Reading a nanobody interface against an actinomycete head-to-tail stopper

The target is a head-to-tail stopper protein from Actinomycetes, or possibly one domain of it: MRIDSPLPFHGNVVWLTREQGGRDTGPPPTPPDQDYAATGFVPPANATTGLASIVLRVQDRKAWRSPADAAWLVADNVPPHRVTDGDVIVLTEGRREVGYFHVEFVDPVV

The starting binder is a nanobody (VHH) of 113 residues: EVQLVESGGGVVQPGGSLRLSCVASRIDVELSAMAWYRQTPGNQRDWLATIFDPGLTVYADSVKGRFTVSRDNAKNTVYLQMNSLRPEDTALYYCRDYYGDYWGQGTLVTVSS

Predicted starting complex, target first:
Amino acid sequence: MRIDSPLPFHGNVVWLTREQGGRDTGPPPTPPDQDYAATGFVPPANATTGLASIVLRVQDRKAWRSPADAAWLVADNVPPHRVTDGDVIVLTEGRREVGYFHVEFVDPVV
Amino acid sequence: EVQLVESGGGVVQPGGSLRLSCVASRIDVELSAMAWYRQTPGNQRDWLATIFDPGLTVYADSVKGRFTVSRDNAKNTVYLQMNSLRPEDTALYYCRDYYGDYWGQGTLVTVSS
């Protein structure tokens, strides 16, 4: 899956190791022509109160930390909290926390 | 070991409908991202649709409005309802557990006059 829409969140993804509770096999091995898709929430919300689908375009797909661009995947199902510079999005696969997306810059809103 | 078993493929005329099933074991489809792909000979697998927890769905433009992904958590089963089928929909259809990167063996759909 690779989306054609703009990815307005710019920052870095940091993956959790298996010992930290993340993916058993390390960073997601997303093919270069595809985007990584999962769910996420922005604290103080949690997986029950503010979960939405997210896509990441990761620059170095083998690294434990990488620059990435991101967007909410379903436009009419986003968290009520507007993502701003400095936010952290907790990335989940089901209920498993797999990483953090550190938002450095958000494109200007419409 | 995770197993995904697709079924429901067959031969159908253009404009017809089919419903594919994917029965999963050793994962909960409710807590995964379950996806459908298709493949024609000599090509890569094309993504069609994904269903996420808590039931969010996303479709490729080529099938949006014609195909519907759904799930039955009690049966641990994911469905692909395919309507208005066209000859170009002829392919081997795969179910995928996206988070674990597990694939089924596929079910063949043939759309011909």

Residues are numbered sequentially along each chain, not by an antibody convention. The site centres on the target's strand residues A37, A38, T39, A52, S53 and E93, bordered by loop residues such as M1, R23, L73 and R95. It offers small side chains and accessible backbone, with charged groups alongside.

In the starting design, the binder's CDR2 loop lays F52 against target A37, A38, T39 and L73, while L56 and V58 add neighbouring contacts and D53 forms a salt bridge with target R95. CDR1 reaches that same arginine through L31. From CDR3, Y98 hydrogen-bonds to the backbone of target D35 and A37, and Y99 rests on target A38 and E93. The framework residue W47 touches target M1.

All structures and changes in binding described here are computed predictions, not measurements. Each variant is built on and compared with the current lead, the best design so far, which at first is the starting design.

The first variant carries A33L in CDR1 and ranks lower. The binder's alanine has no persistent contact with the target, and with leucine the model cannot place the binder reliably, so there are no new contacts to read. The larger side chain may lack room in these surroundings, but that is an inference. The lead keeps its alanine.

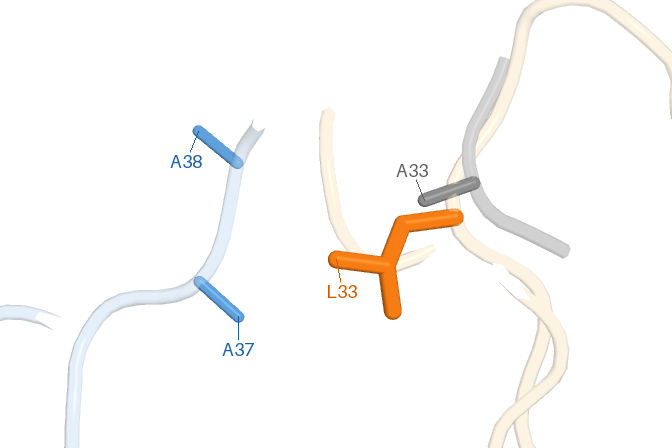
The A33L replacement near target A37 and A38, with the old side chain in gray, the new one in orange and target residues in blue. These views use one predicted model apiece and draw its polar contacts as dashes; the text goes by what most predictions agree on, which may be fewer bonds.

Replacing two residues together, L56T and Y99F, is predicted to impair binding. In the lead, L56 lies against target A52, S53 and N77, while Y99 contacts target A38 and E93 and hydrogen-bonds through its own backbone to target R23. Threonine shortens the first side chain, and phenylalanine removes the hydroxyl from the second. No dependable binding arrangement emerges, and the loss cannot be assigned to either replacement.

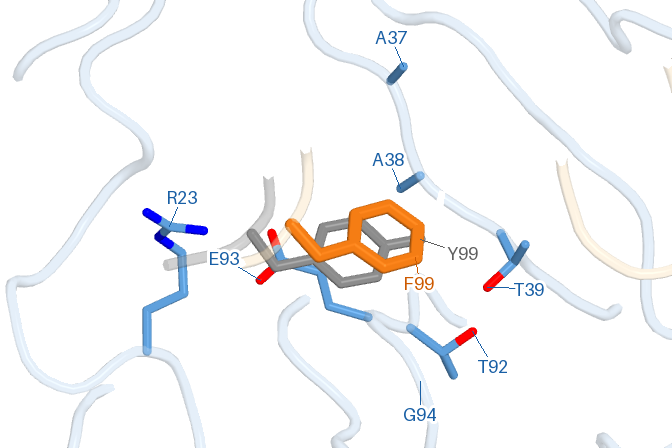
The Y99F replacement, with target R23, A38, E93 and their neighbours.

With L56S alone, predicted binding is essentially unchanged. The serine gives up the leucine's packing, but hydrogen-bonds to target S53 and touches target V74. Nearby, the binder's P54 settles against target T39 and L51. These new contacts plausibly make up for the old ones, suggesting that position 56 does not strictly need a hydrophobic side chain. A tie does not displace the lead, so leucine stays.

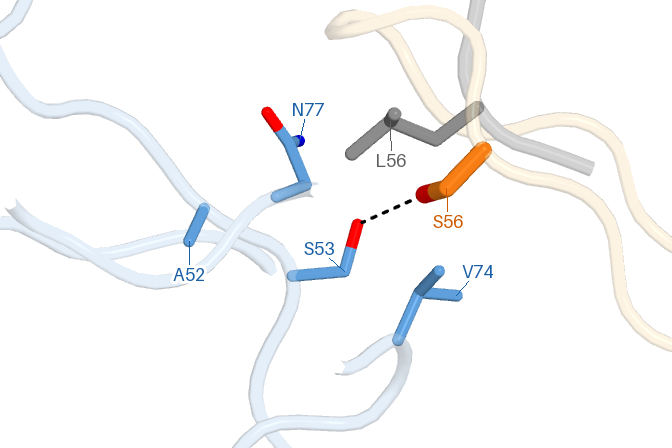
The L56S replacement beside target A52, S53, V74 and N77.

S32R, in CDR1, gives a predicted loss. The original serine makes no lasting target contact, and the arginine variant has no well-defined position on the target. A long, positive side chain could disturb the loop or sit poorly on a binder that approaches target R95, but the contacts do not explain the result.

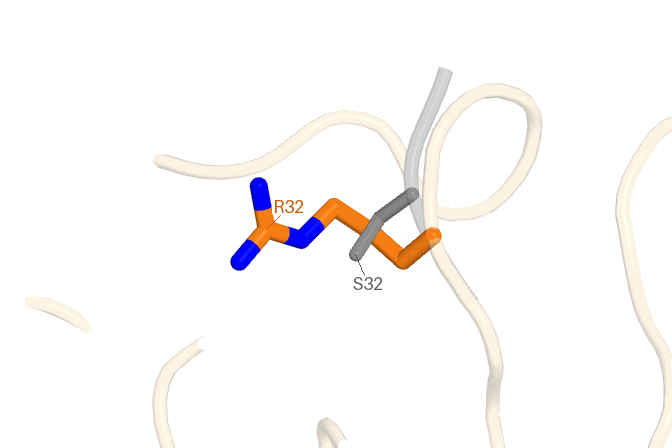
The S32R replacement, with no target residue close enough to be drawn.

The F52W variant ranks lower. The binder's phenylalanine occupies the middle of the site, spanning target A37, A38, T39 and L73, and with tryptophan no reliable complex is obtained. Small target side chains let a ring approach the strand closely, which probably leaves little room for a larger one. Keeping a residue aromatic does not guarantee keeping its fit.

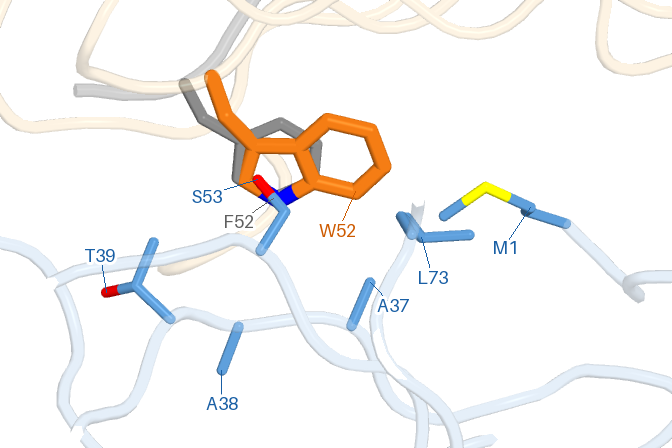
The F52W replacement among target M1, A37, A38, T39, S53 and L73.

L31F leaves the ranking about where it was. The binder's leucine lies against target R95, and phenylalanine does the same. Arginine has a hydrocarbon stem and a flat charged head, so either an aliphatic chain or a ring can rest on it. The ring finds no additional partner here and is not carried forward.

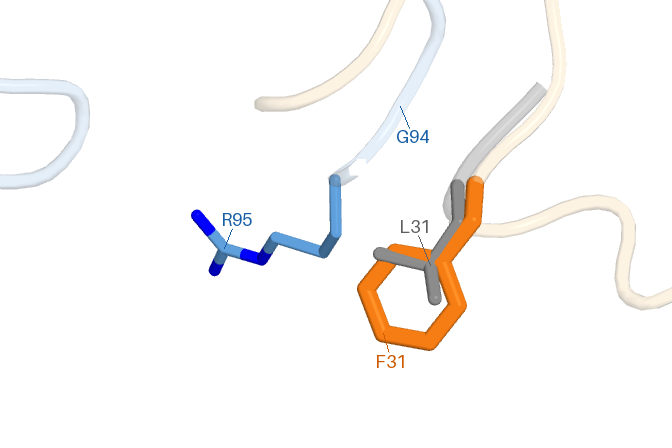
The L31F replacement next to target G94 and R95.

When L31D is combined with L56G, the modelled interface deteriorates. The pair removes the leucine touching target R95 and the one touching target A52, S53 and N77, and the binder no longer takes up a clear position. Aspartate might seem a natural partner for R95, but target E93 is also nearby, and glycine may loosen CDR2. Either effect could contribute, and this variant does not separate them.

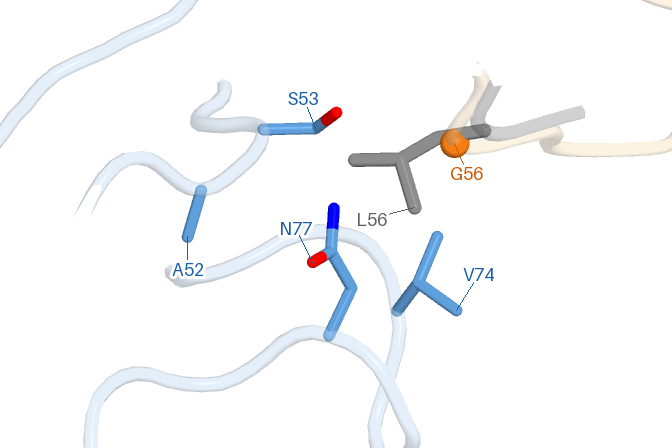
The L56G replacement beside target A52, S53, V74 and N77.

For L31N, the prediction shows no appreciable change in binding. Asparagine only grazes target E93, G94 and R95, in place of the leucine's firmer contact with R95, and the binder's L56 loses its contact with target S53. Since leucine, phenylalanine and asparagine all fare similarly, packing at position 31 appears to contribute little. The lead remains the starting design.

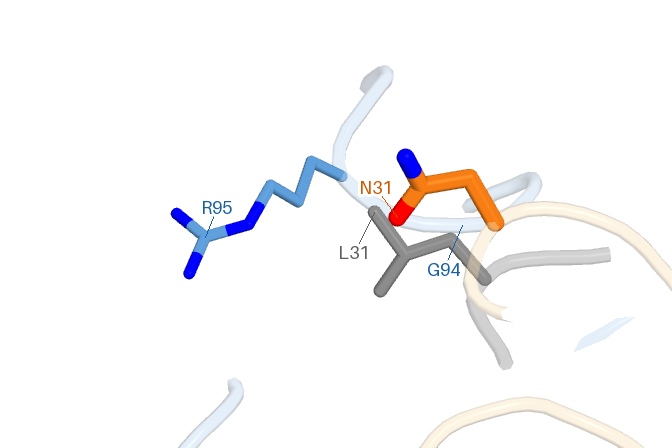
The L31N replacement next to target G94 and R95.

T57D together with Y99G reduces predicted binding. The binder's T57 only brushes target V74, so aspartate brings a charge close to a nonpolar residue. Glycine at 99 could in principle keep the backbone hydrogen bond to target R23, but it has no ring to cover target A38 and E93. Losing that ring looks like the bigger change, although the variant gives no trustworthy complex and neither replacement is isolated.

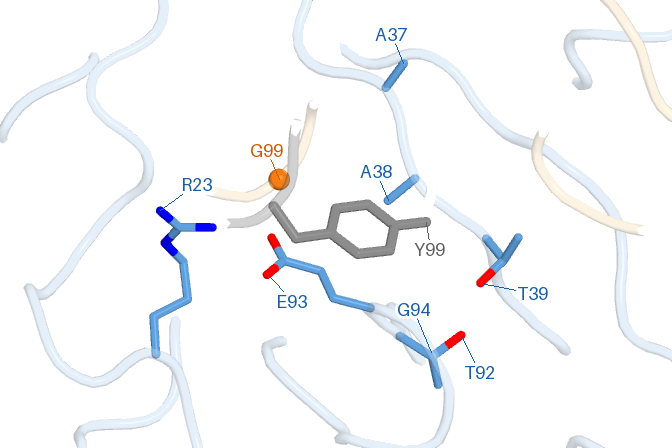
The Y99G replacement, with the variant laid onto the earlier design's pose near target R23, A38 and E93.

A variant with L31W and Y99F also ranks lower. It enlarges the residue that rests on target R95 and removes the hydroxyl from the ring over target A38 and E93, and its placement is too uncertain to yield contacts. Position 31 has accepted other side chains, which casts some suspicion on Y99F. Tryptophan is bulkier than any of them, however, and could be at fault itself.

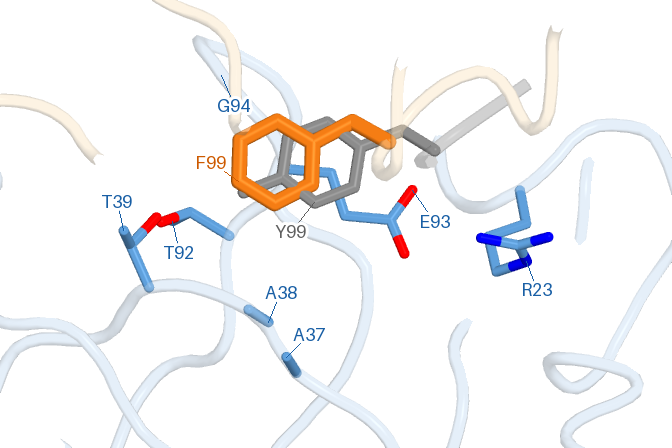
The Y99F replacement, shown with target residues including R23, A38 and E93.

Pairing V58G with Y99F produces a predicted loss. Glycine removes the valine side chain that touches target L73, and again the model finds no settled arrangement. Every variant containing Y99F has now fallen below the lead, hinting that the tyrosine hydroxyl matters. Yet each has a second replacement, and the tyrosine's hydrogen bond to target R23 uses its backbone, so the contacts do not establish a role for the hydroxyl.

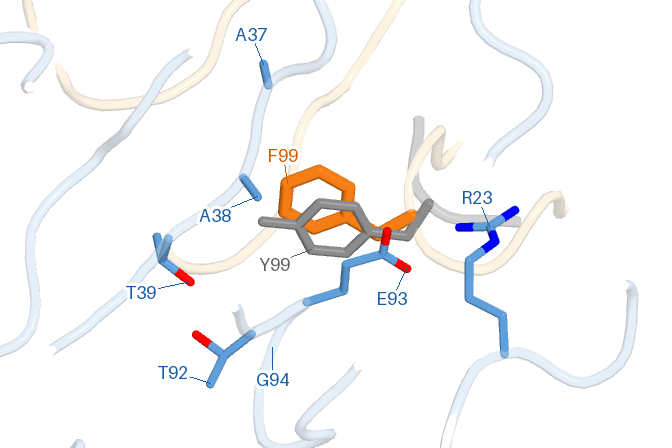
The Y99F replacement, with target A37 to T39, T92 to G94 and R23.

F52Y and L56Y, made together in CDR2, are predicted to weaken binding. The first adds a hydroxyl to the ring lying on target A37, A38, T39 and L73, and the second puts a large ring where leucine meets target A52, S53 and N77. No reliable complex results. Crowding is a reasonable guess, consistent with F52W, and a buried hydroxyl without a partner would also be costly, but the two replacements cannot be judged separately.

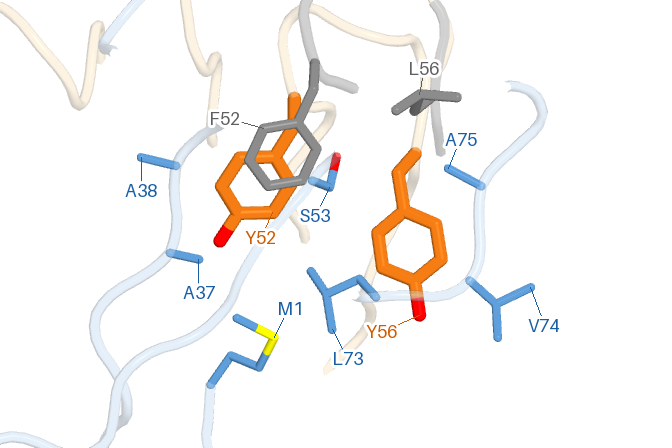
The F52Y and L56Y replacements near target M1, A37, A38, S53, L73, V74 and A75.

With P54I, the modelled interface improves. The binder's proline has no steady contact in the lead, whereas isoleucine packs against target T39, L51, A52 and S53. A branched hydrocarbon suits this patch of leucine and small side chains, and removing proline may also free the loop's backbone.

The effects spread beyond that position. The binder's framework residue Y37 now lies against target Q34 and hydrogen-bonds to it and to the backbone of target M1. Meanwhile, binder L56 leaves target S53, binder V58 leaves target L73, and binder Y98 loses its hydrogen bond to target A37. The predicted gain may therefore reflect a small repositioning as well as local packing. The P54I design becomes the current lead.

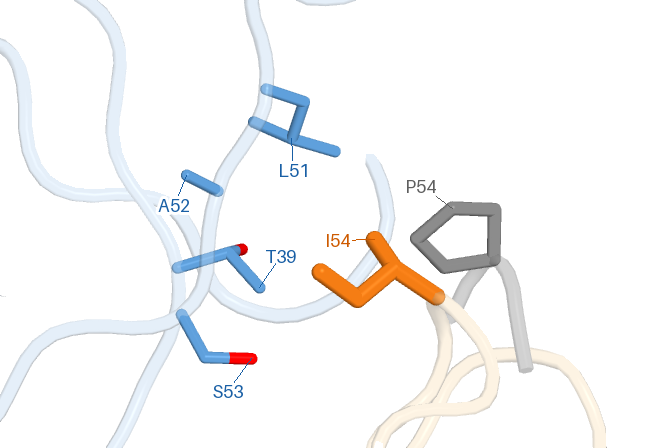
The P54I replacement against target T39, L51, A52 and S53.

On this new lead, Y99H ranks far lower. The tyrosine's contacts with target A38, E93 and R23 give way to a complex with no dependable orientation. As a single replacement, this is direct evidence that the prediction is sensitive to position 99. Histidine is smaller and more polar, and probably cannot reproduce the tyrosine's fit across this surface.

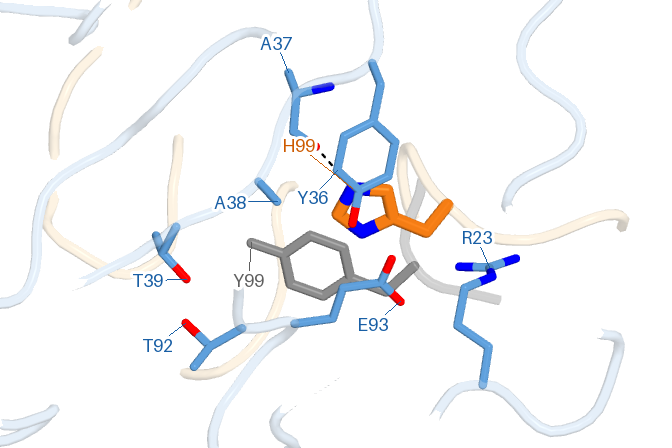
The Y99H replacement, with target R23, Y36 to T39, T92 and E93.

T50N with Y99V brings a large predicted loss. The binder's T50 makes only a glancing contact with target M1, and asparagine makes that spot more polar. Valine at 99 is hydrophobic, but short and branched where tyrosine is long and flat. The model cannot place this variant reliably. Given Y99H, losing tyrosine is the likelier cause, though T50N may contribute.

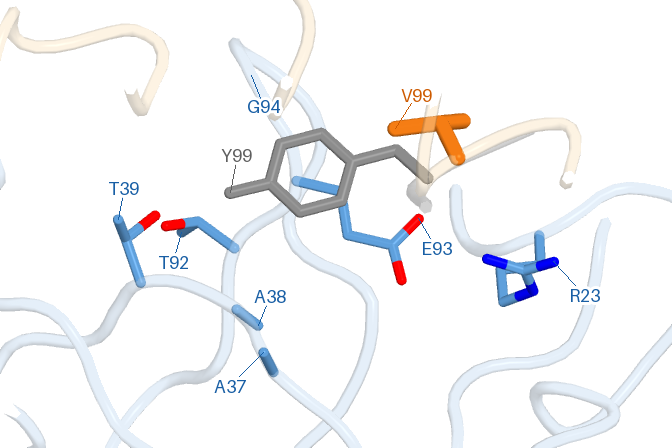
The Y99V replacement near target R23, A38, E93 and surrounding residues.

The combination of L31Y and I54Y is predicted to impair binding. In the current lead, L31 only skims target E93 and G94, and tyrosine there reaches target R95. The binder's Y54 keeps the isoleucine's contacts with target T39, L51, A52 and S53 and adds hydrogen bonding to the side chain and backbone of S53. Binder V58 also regains target L73.

Against this, the binder's Y37 loses its interactions with target M1 and Q34. The larger rings may shift the binder enough to break them, though neither replacement can be singled out. New hydrogen bonds at one spot need not improve the whole interface, and the lead keeps L31 and I54.

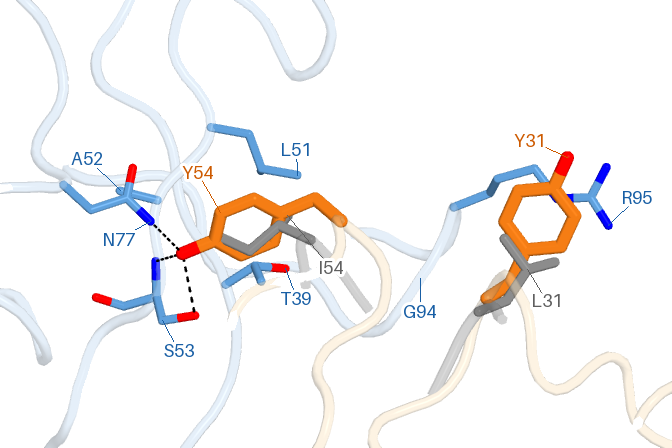
The I54Y and L31Y replacements, with target T39, L51, A52, S53, N77, G94 and R95.

A33L combined with Y98E ranks far higher and becomes the current lead. Leucine at 33 now packs on target A37, where the binder's alanine had no steady contact. In the previous lead, Y98 lies against target M1 and A37 and hydrogen-bonds to the M1 backbone, whereas glutamate gives up these contacts and only approaches target R23. Binder L31 returns to target R95, and binder Y37 loses its hydrogen bond to target M1 and its packing on target Q34.

Recall that A33L alone ranks lower on the starting design. Since both L33 and Y98 can contact target A37, they may compete for space, with removal of the tyrosine letting leucine fit. Glutamate may also suit the positive charge near R23. These remain inferences, because Y98E is never tried alone and the background now includes P54I.

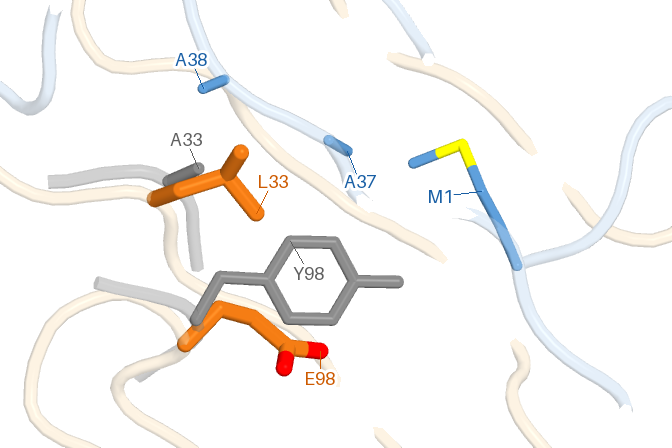
The Y98E and A33L replacements near target M1, A37 and A38.

This design, carrying A33L, P54I and Y98E, is the best overall and ranks far above the start, with moderate confidence in its modelled interface. Its sequence is: EVQLVESGGGVVQPGGSLRLSCVASRIDVELSLMAWYRQTPGNQRDWLATIFDIGLTVYADSVKGRFTVSRDNAKNTVYLQMNSLRPEDTALYYCRDEYGDYWGQGTLVTVSS

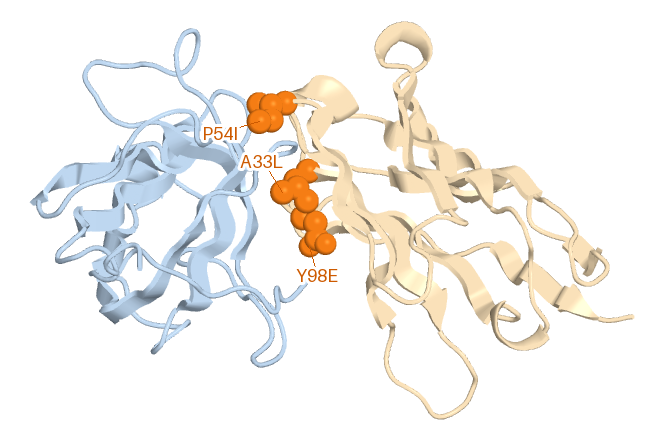
The whole final complex, with the target in pale blue, the binder in pale orange and the side chains that differ from the start as orange spheres.

For this target, the predictions favor close, mostly nonpolar packing over the small residues of the strands. On the binder, that means phenylalanine at 52 over target A37, A38, S53 and L73, isoleucine at 54 against target T39, L51, A52 and S53, and tyrosine at 99 over target A38 and E93. Leucine at 33 adds to the cover of target A37, but is favored only in the company of E98 and I54.

Around this core, binder W47, T50, F52 and V58 contact target M1, and binder L56 rests on target L73 and A75. Polar contacts line the edges: binder Y37 hydrogen-bonds to target Q34 and binder D53 to the backbone of target G94, while target R23 meets the backbone of binder Y99 and forms a salt bridge with binder D101. The binder's D61 lies near target D4, a possible repulsion that no variant tests.

Positions 31 and 56 appear more forgiving, each accepting a small polar residue without a predicted gain. The predictions argue against replacing Y99, enlarging F52 or putting arginine at 32, and, less firmly, against glycine at 56 or 58 and tyrosine at both 31 and 54. They favor added hydrophobic bulk only where neighbouring side chains appear to leave room for it.